User: The target is the dihydrolipoyllysine-residue acetyltransferase component of a bacterial pyruvate dehydrogenase complex, or one domain of it: MMVTVKLPKLGELAEMAVLLEWRCAPGDVVVEGQALAEMETDKVTTDLPSPVAGKVVELLAGIDDEMTVGDPLLRIDTA

The starting binder is an antibody Fv: VH: QVQLKQSGPGLVQPSQSLSITCTVSGFSLTKYHIHWVRQSPGKGLEWLGVIYKKGSKLYNTPFTSRLSINKDNSKSQVFFKMNSLQSNDTAIYYCARNDDDDYDIMAYWGQGTLVTVSA VL: DILLTQSPVILSVSPGERVSFSCRASQSVSNYLHWYQQRTNGSPRLLIKYASTSVDGIPSRFSGSGSGTDFTLSINSVESEDIADYYCQQVLSDVLTFGAGTKLELK

Predicted complex (target, then binder):
Amino acid sequence: MMVTVKLPKLGELAEMAVLLEWRCAPGDVVVEGQALAEMETDKVTTDLPSPVAGKVVELLAGIDDEMTVGDPLLRIDTA
Amino acid sequence: QVQLKQSGPGLVQPSQSLSITCTVSGFSLTKYHIHWVRQSPGKGLEWLGVIYKKGSKLYNTPFTSRLSINKDNSKSQVFFKMNSLQSNDTAIYYCARNDDDDYDIMAYWGQGTLVTVSA
Amino acid sequence: DILLTQSPVILSVSPGERVSFSCRASQSVSNYLHWYQQRTNGSPRLLIKYASTSVDGIPSRFSGSGSGTDFTLSINSVESEDIADYYCQQVLSDVLTFGAGTKLELK
């Protein structure tokens, strides 16, 4: 099945984040909880964890993109 | 106060198109996603699709060929269009806004639009 | 698509009783499962998010539990205003799905 990973709320007041670095690429196999990206919110960096195990299909955001909660980041195929 | 108000009920002849306008207030369409869900005796609650706050869309697989969701942020309106209706498309159609903490939780719902497709 | 199976179809109880609603997913949805109430002629109303997290404005008699494939919504003391249909929903996959619902009625 296809899962579109969207930017979660990464802190109580954080409504936006900046994508600093990808920790995965299309074709990679990931596990649940694996760090997919490094994000910056309110001058704090944190990792974006995968909600599922699967294969990365597509990256939907670029490095240094400013993003808000709910913005799509990548697609994972869990099949 | 968050509100979603849908255009009124419709009687549609087979193979015709359905159009529903969801007019929102108390929030900006640039900040929230709008989901569409229908409810019928045969299939219960069925998710149809979403228009994301930035304008991209995702449709449930059976509807990709006949569903179109668009919006006008300045008018606070979301437009639902579905083509080629048949009798099994008779349902109550809802628009819904996501929760503040999660984009796929439907926290606020419109009043529903009853759509009847004549036999 | 992820199938959600709700049981029973109808719950018939007396006021003040504890009731439980079951939702089973065809595959793990982790905690990405939500519960809605729908009264006659009403729109769905969010009750519980993320399997067990309370929602502001929802009476404390409502609670949720479970993870993975097996989920439960409970009302610890049913009131007449709780007469409604109850639906579970999963949001893990791109295609969001609902259960067929359980009807709560009073004897």

Where does it sit?

Advisor: The heavy chain (HC) meets target Lys6, Lys9 and the stretch from Thr68 to Asp71. The light chain (LC) covers target Met1 to Thr4, Pro51, Val52 and Arg75. Numbering is sequential along each chain. Every structure and outcome here is computed, not measured. Each mutant is compared with the reference, meaning the best design so far.

User: Is HC Y52F + LC L92E predicted to strengthen or weaken binding?

Advisor: It is predicted to weaken it greatly. In the reference, HC Tyr52 rests against target Lys6, and LC Leu92 against target Met1 and Val52. The mutant cannot be placed reliably. A charge beside that nonpolar pair may be costly, but its effect cannot be separated from losing the tyrosine hydroxyl.

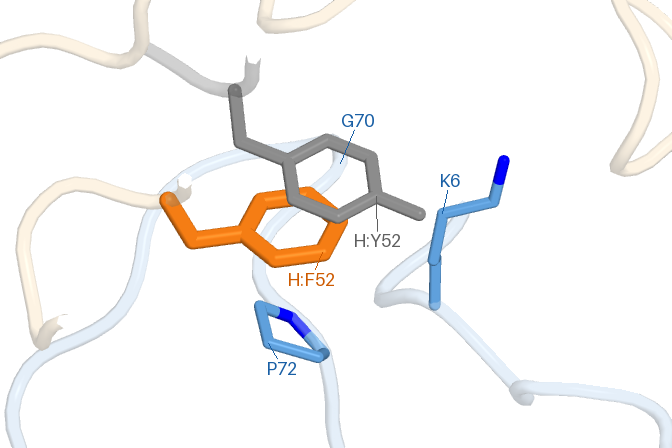
HC Y52F is shown with the old side chain gray, the new one orange, and target Lys6, Gly70 and Pro72 blue. In every panel, a dashed line is a polar contact in that particular model; the description keeps to bonds found in a majority of the models.

User: Is it true that LC Y32R would leave binding unaffected?

Advisor: No, predicted binding drops. Tyr32, in the first LC loop, lies against target Pro51. An aromatic ring probably suits proline better than a flexible, charged side chain does, though the mutant's placement is uncertain.

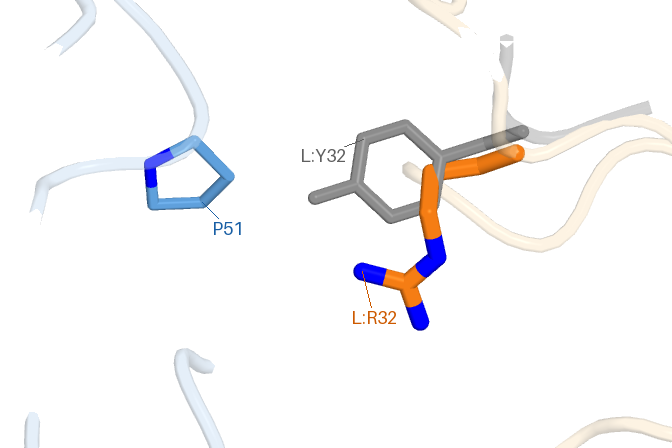
LC Y32R is shown with target Pro51.

User: Does HC K53L reduce affinity?

Advisor: Yes, it sharply reduces predicted affinity. Lys53, in the second HC loop, hydrogen-bonds to target Thr68 and the Val69 backbone, and forms a salt bridge with target Asp71. No dependable structure emerges for the mutant, but leucine's side chain cannot hydrogen-bond, which likely makes it a poor match for this polar patch.

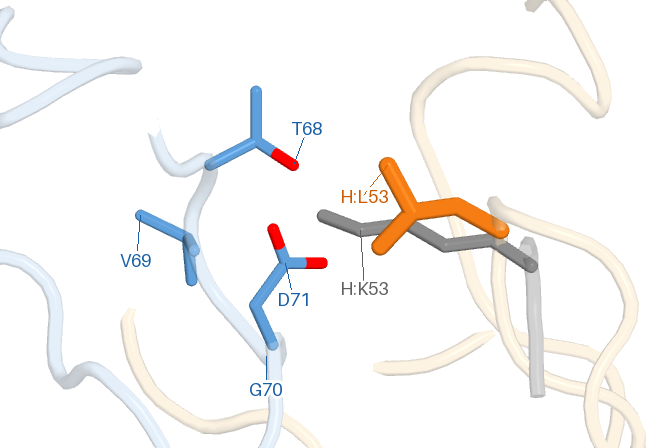
HC K53L is shown with target Thr68 through Asp71.

User: Will the target be bound less tightly after LC D94I?

Advisor: Yes, far less tightly, by prediction. Asp94, in the third LC loop, lies along target Met2 to Thr4. It pairs backbones with Met2, hydrogen-bonds to Thr4 and forms a salt bridge with target Arg75. The mutant's arrangement is unresolved, but isoleucine presumably forfeits the polar side-chain links.

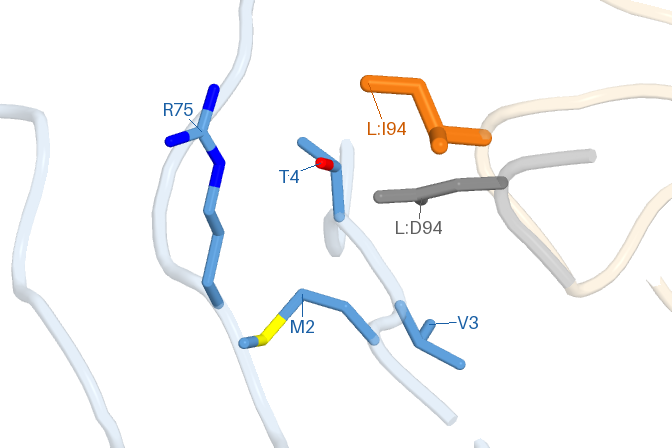
LC D94I is shown with target Met2, Val3, Thr4 and Arg75.

User: What is the expected effect of HC Y103Q + LC Q27W?

Advisor: Essentially none is expected, so the reference stays. Like the tyrosine, HC Gln103 touches target Lys6 and Gly70. LC Gln27 only grazes target Met1, whereas tryptophan leans on both Met1 and Thr78. Meanwhile, HC His33 loses its hydrogen bond to the target Gly70 backbone, and LC Leu92 loses contact with target Met1. Gains and losses may cancel.

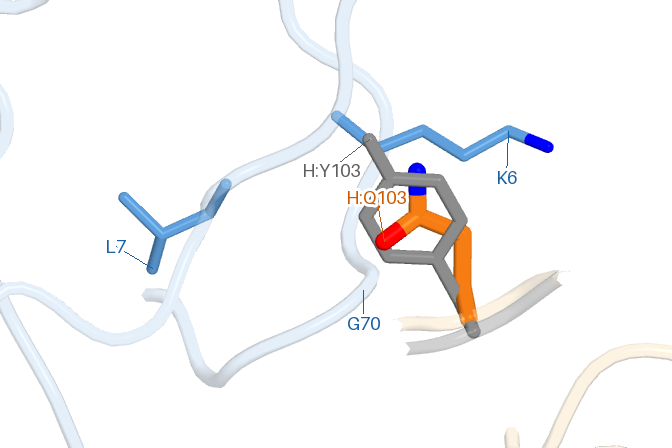
HC Y103Q is shown with target Lys6, Leu7 and Gly70.

User: If LC S93R were the only difference from the reference, would binding remain the same?

Advisor: No, it is predicted to fall steeply. LC Ser93 sits against target Met1. Arginine may be too bulky so near the target strand, though there is no trustworthy mutant structure to confirm that.

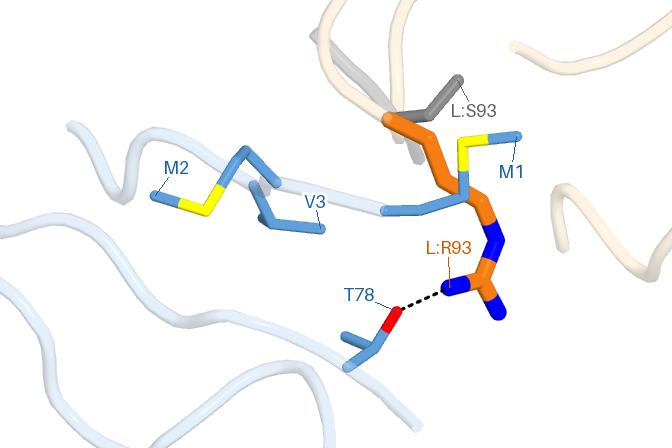
LC S93R is shown with target Met1, Met2, Val3 and Thr78.

User: Is HC H33Q + HC D102E predicted to strengthen or weaken binding?

Advisor: It is predicted to strengthen it, and both substitutions enter the reference. HC Gln33 lacks histidine's steady bond to target Gly70, while HC Glu102 brushes target Val69 where aspartate has no lasting contact. HC Asp101 gains packing against target Lys9, and LC Gln27 against target Met1, but HC Lys53 loses its salt bridge. These mixed changes do not clearly explain the gain, and neither substitution can be credited alone.

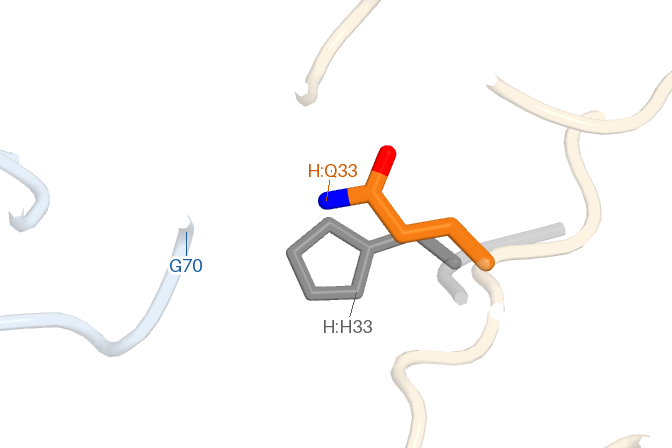
HC H33Q is shown with target Gly70.

User: Is it true that HC D104N would leave binding unaffected?

Advisor: No, computed binding drops. Asp104, in the third HC loop, forms a salt bridge with target Lys6. Asparagine offers only a hydrogen bond, and HC Tyr103 loses contact with target Gly70. Since size hardly changes, the charge appears to matter.

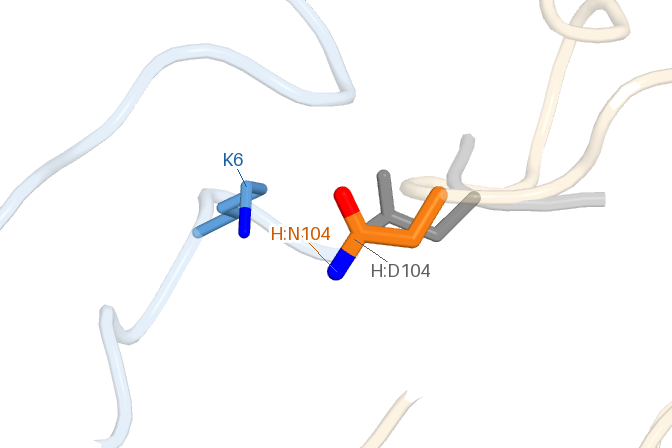
HC D104N is shown with target Lys6.

User: Does HC K54H + LC D94V reduce affinity?

Advisor: Yes, predicted affinity falls greatly. HC Lys54 pairs with target Asp71, and LC Asp94 with target Arg75. Removing both salt bridges is a plausible cause, but the mutant has no reliable placement and the blame cannot be divided.

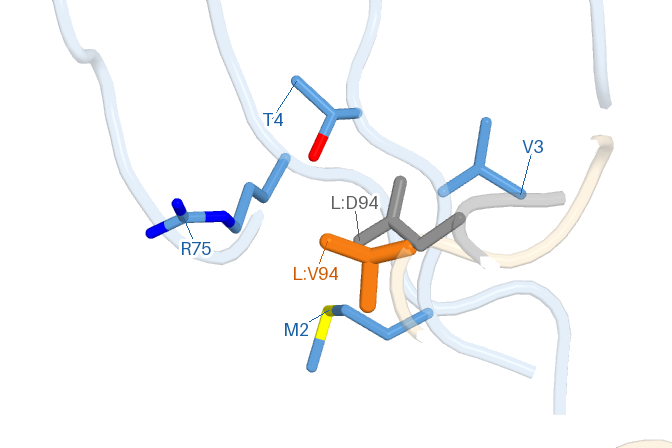
LC D94V is shown with target Met2, Val3, Thr4 and Arg75.

User: Will the target be bound less tightly after LC Y32R on the updated reference?

Advisor: Yes, much less tightly in the prediction. Arginine gives up tyrosine's contact with target Pro51 and finds no steady partner, while HC Asp101 loses its packing against target Lys9. This again suggests that the ring is useful.

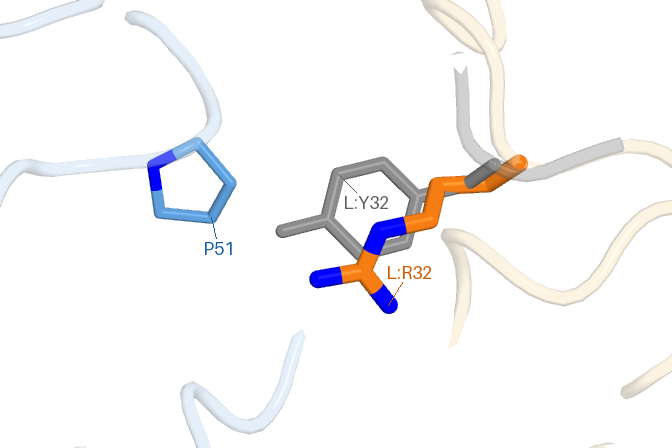
LC Y32R is shown with target Pro51.

User: What is the expected effect of LC D94Q?

Advisor: It is expected to diminish binding. Glutamine keeps hydrogen bonds to target Met2 and Thr4, but the salt bridge with target Arg75 becomes a hydrogen bond, and LC Tyr32 leaves target Pro51. HC Tyr52, Lys53 and Lys54 gain contacts with target Pro72, Asp71 and Glu66, respectively, apparently too little to offset the missing charge.

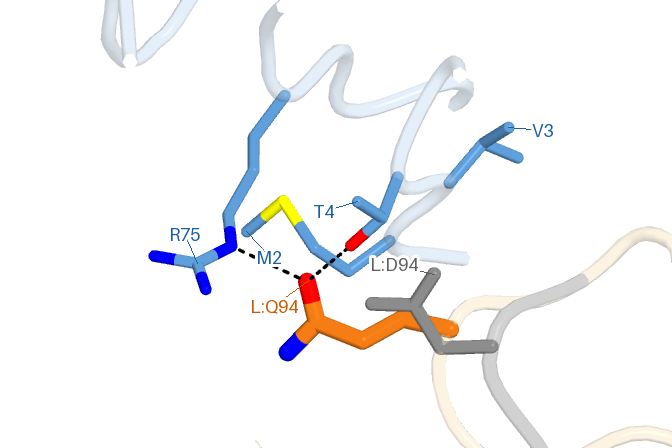
LC D94Q is shown with target Met2, Val3, Thr4 and Arg75.

User: If LC S30A were the only difference from the reference, would binding remain the same?

Advisor: Yes, predicted binding is about the same, and the substitution is not kept. LC Ser30 scarcely reaches target Glu32, and alanine makes no stable contact, so the hydroxyl seems dispensable.

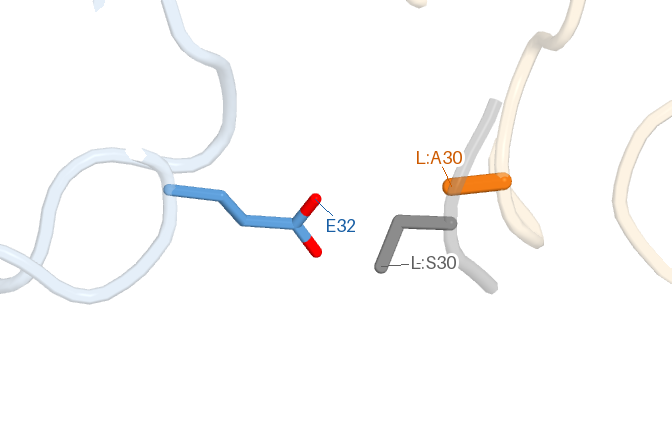
LC S30A is shown with target Glu32.

User: Is HC K54L predicted to strengthen or weaken binding?

Advisor: It is predicted to weaken it severely. Leucine loses the salt bridge to target Asp71 and holds on to nothing else. HC Tyr52 gains a hydrogen bond to target Lys6, but the charge pair seems to be worth much more.

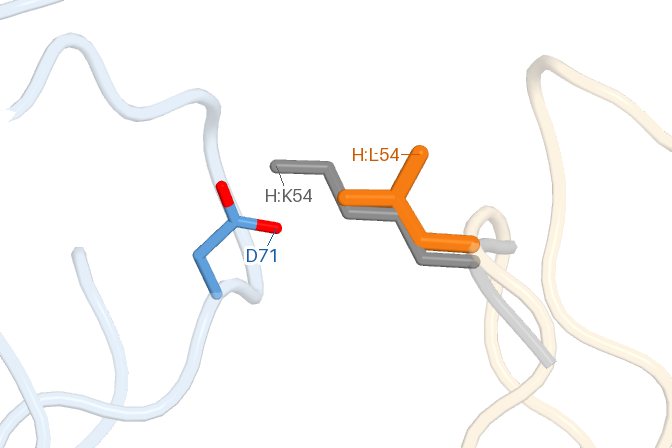
HC K54L is shown with target Asp71.

User: Is it true that LC D94E would leave binding unaffected?

Advisor: No, predicted binding rises greatly, and this mutant becomes the reference. Glutamate keeps the backbone pairing with target Met2, a hydrogen bond to Thr4 and the salt bridge with Arg75, despite less packing along the strand. HC Tyr52 now meets target Pro72, HC Lys53 regains target Asp71, and HC Lys54 bonds to the target Glu66 backbone, while LC Tyr32 leaves target Pro51. Glutamine produces those same shifts elsewhere, so the benefit probably needs the longer reach and the negative charge together.

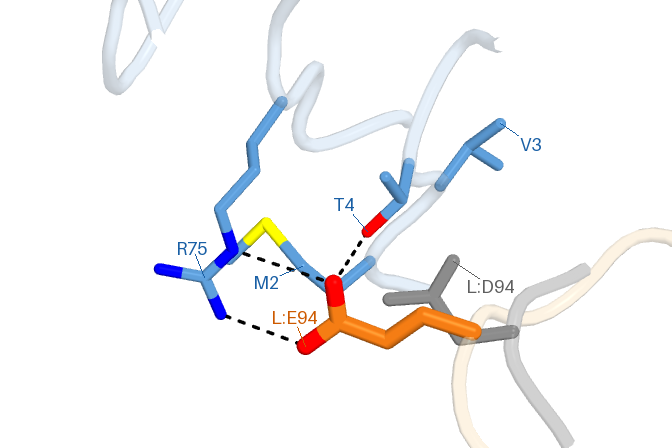
LC D94E is shown with target Met2, Val3, Thr4 and Arg75.

User: Does HC Y103L reduce affinity?

Advisor: Yes, modelled affinity drops sharply. HC Tyr103 spans target Lys6, Val69 and Gly70, and leucine misses Val69. HC Lys54 gains packing against target Asp71, but HC Tyr52, HC Lys53 and LC Gln27 each lose a contact. Leucine may lack the reach or polar tip that tyrosine and glutamine offer, although the glutamine result is clouded by its accompanying substitution.

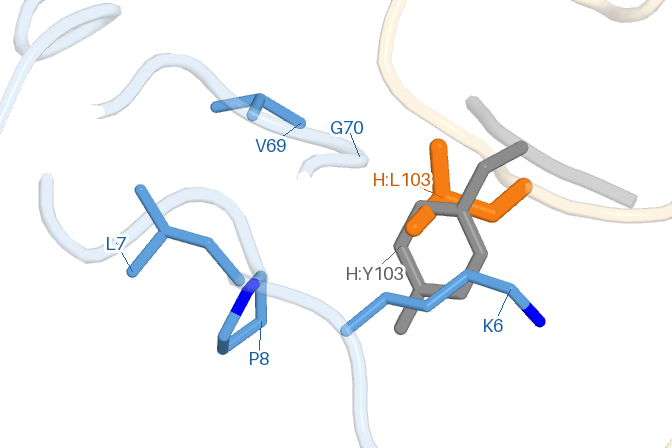
HC Y103L is shown with target Lys6, Leu7, Pro8, Val69 and Gly70.

User: Will the target be bound less tightly after HC K53S?

Advisor: No, it is predicted to be bound more tightly, and the substitution is kept. Serine gives up lysine's salt bridge and its bond to target Val69, yet hydrogen-bonds to target Thr68 and Asp71. HC Tyr103 trades target Val69 for Leu7 and Pro8, and LC Glu94 settles against target Thr4. Taken with leucine's result here, this suggests that hydrogen bonding matters more than charge.

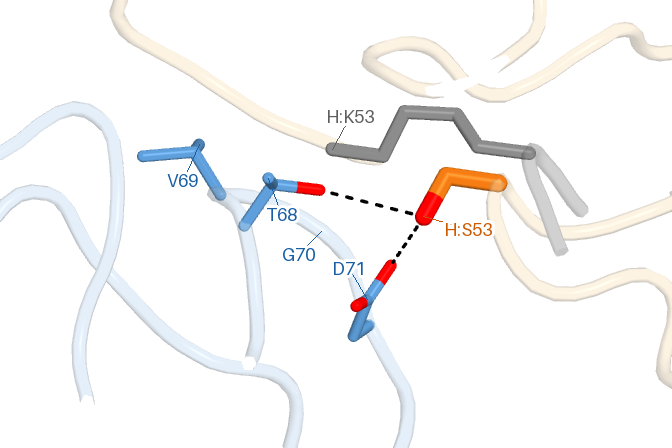
HC K53S is shown with target Thr68 through Asp71.

User: Which design comes out best?

Advisor: The one carrying HC H33Q + HC K53S + HC D102E + LC D94E: VH: QVQLKQSGPGLVQPSQSLSITCTVSGFSLTKYQIHWVRQSPGKGLEWLGVIYSKGSKLYNTPFTSRLSINKDNSKSQVFFKMNSLQSNDTAIYYCARNDDDEYDIMAYWGQGTLVTVSA VL: DILLTQSPVILSVSPGERVSFSCRASQSVSNYLHWYQQRTNGSPRLLIKYASTSVDGIPSRFSGSGSGTDFTLSINSVESEDIADYYCQQVLSEVLTFGAGTKLELK

It is predicted to bind far better than the starting antibody. In its confidently modelled interface, HC Gln33 does bond to the target Gly70 backbone, and HC Lys31 pairs with target Glu15.

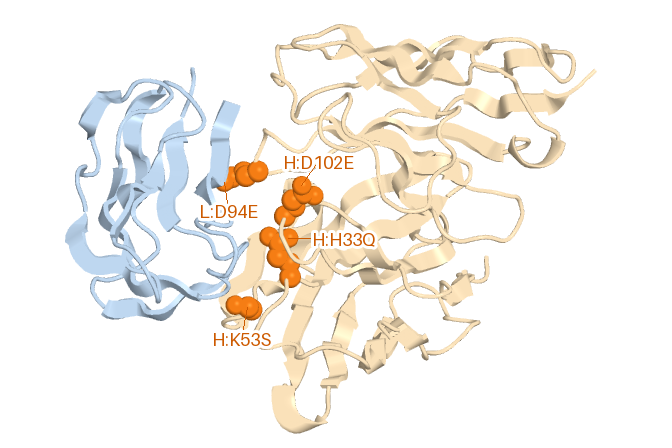
The whole final complex is shown with the target pale blue, the binder pale orange and the substituted side chains as orange spheres.

User: What does this target want from a binder?

Advisor: The predictions favor matched charges: an acid at LC 94 for target Arg75, preferably glutamate, an aspartate at HC 104 for target Lys6, and a lysine at HC 54 for target Asp71. They favor a small hydrogen-bonding side chain at HC 53 and tyrosine at HC 103. Tyrosine also beats arginine at LC 32, although its proline contact does not persist. Around target Met1, they support keeping LC Ser93 and, less certainly, LC Leu92. They argue against aliphatic replacements at HC 53, 54 and 103 or LC 94, against neutralizing the acids at HC 104 and LC 94, and against arginine at LC 93.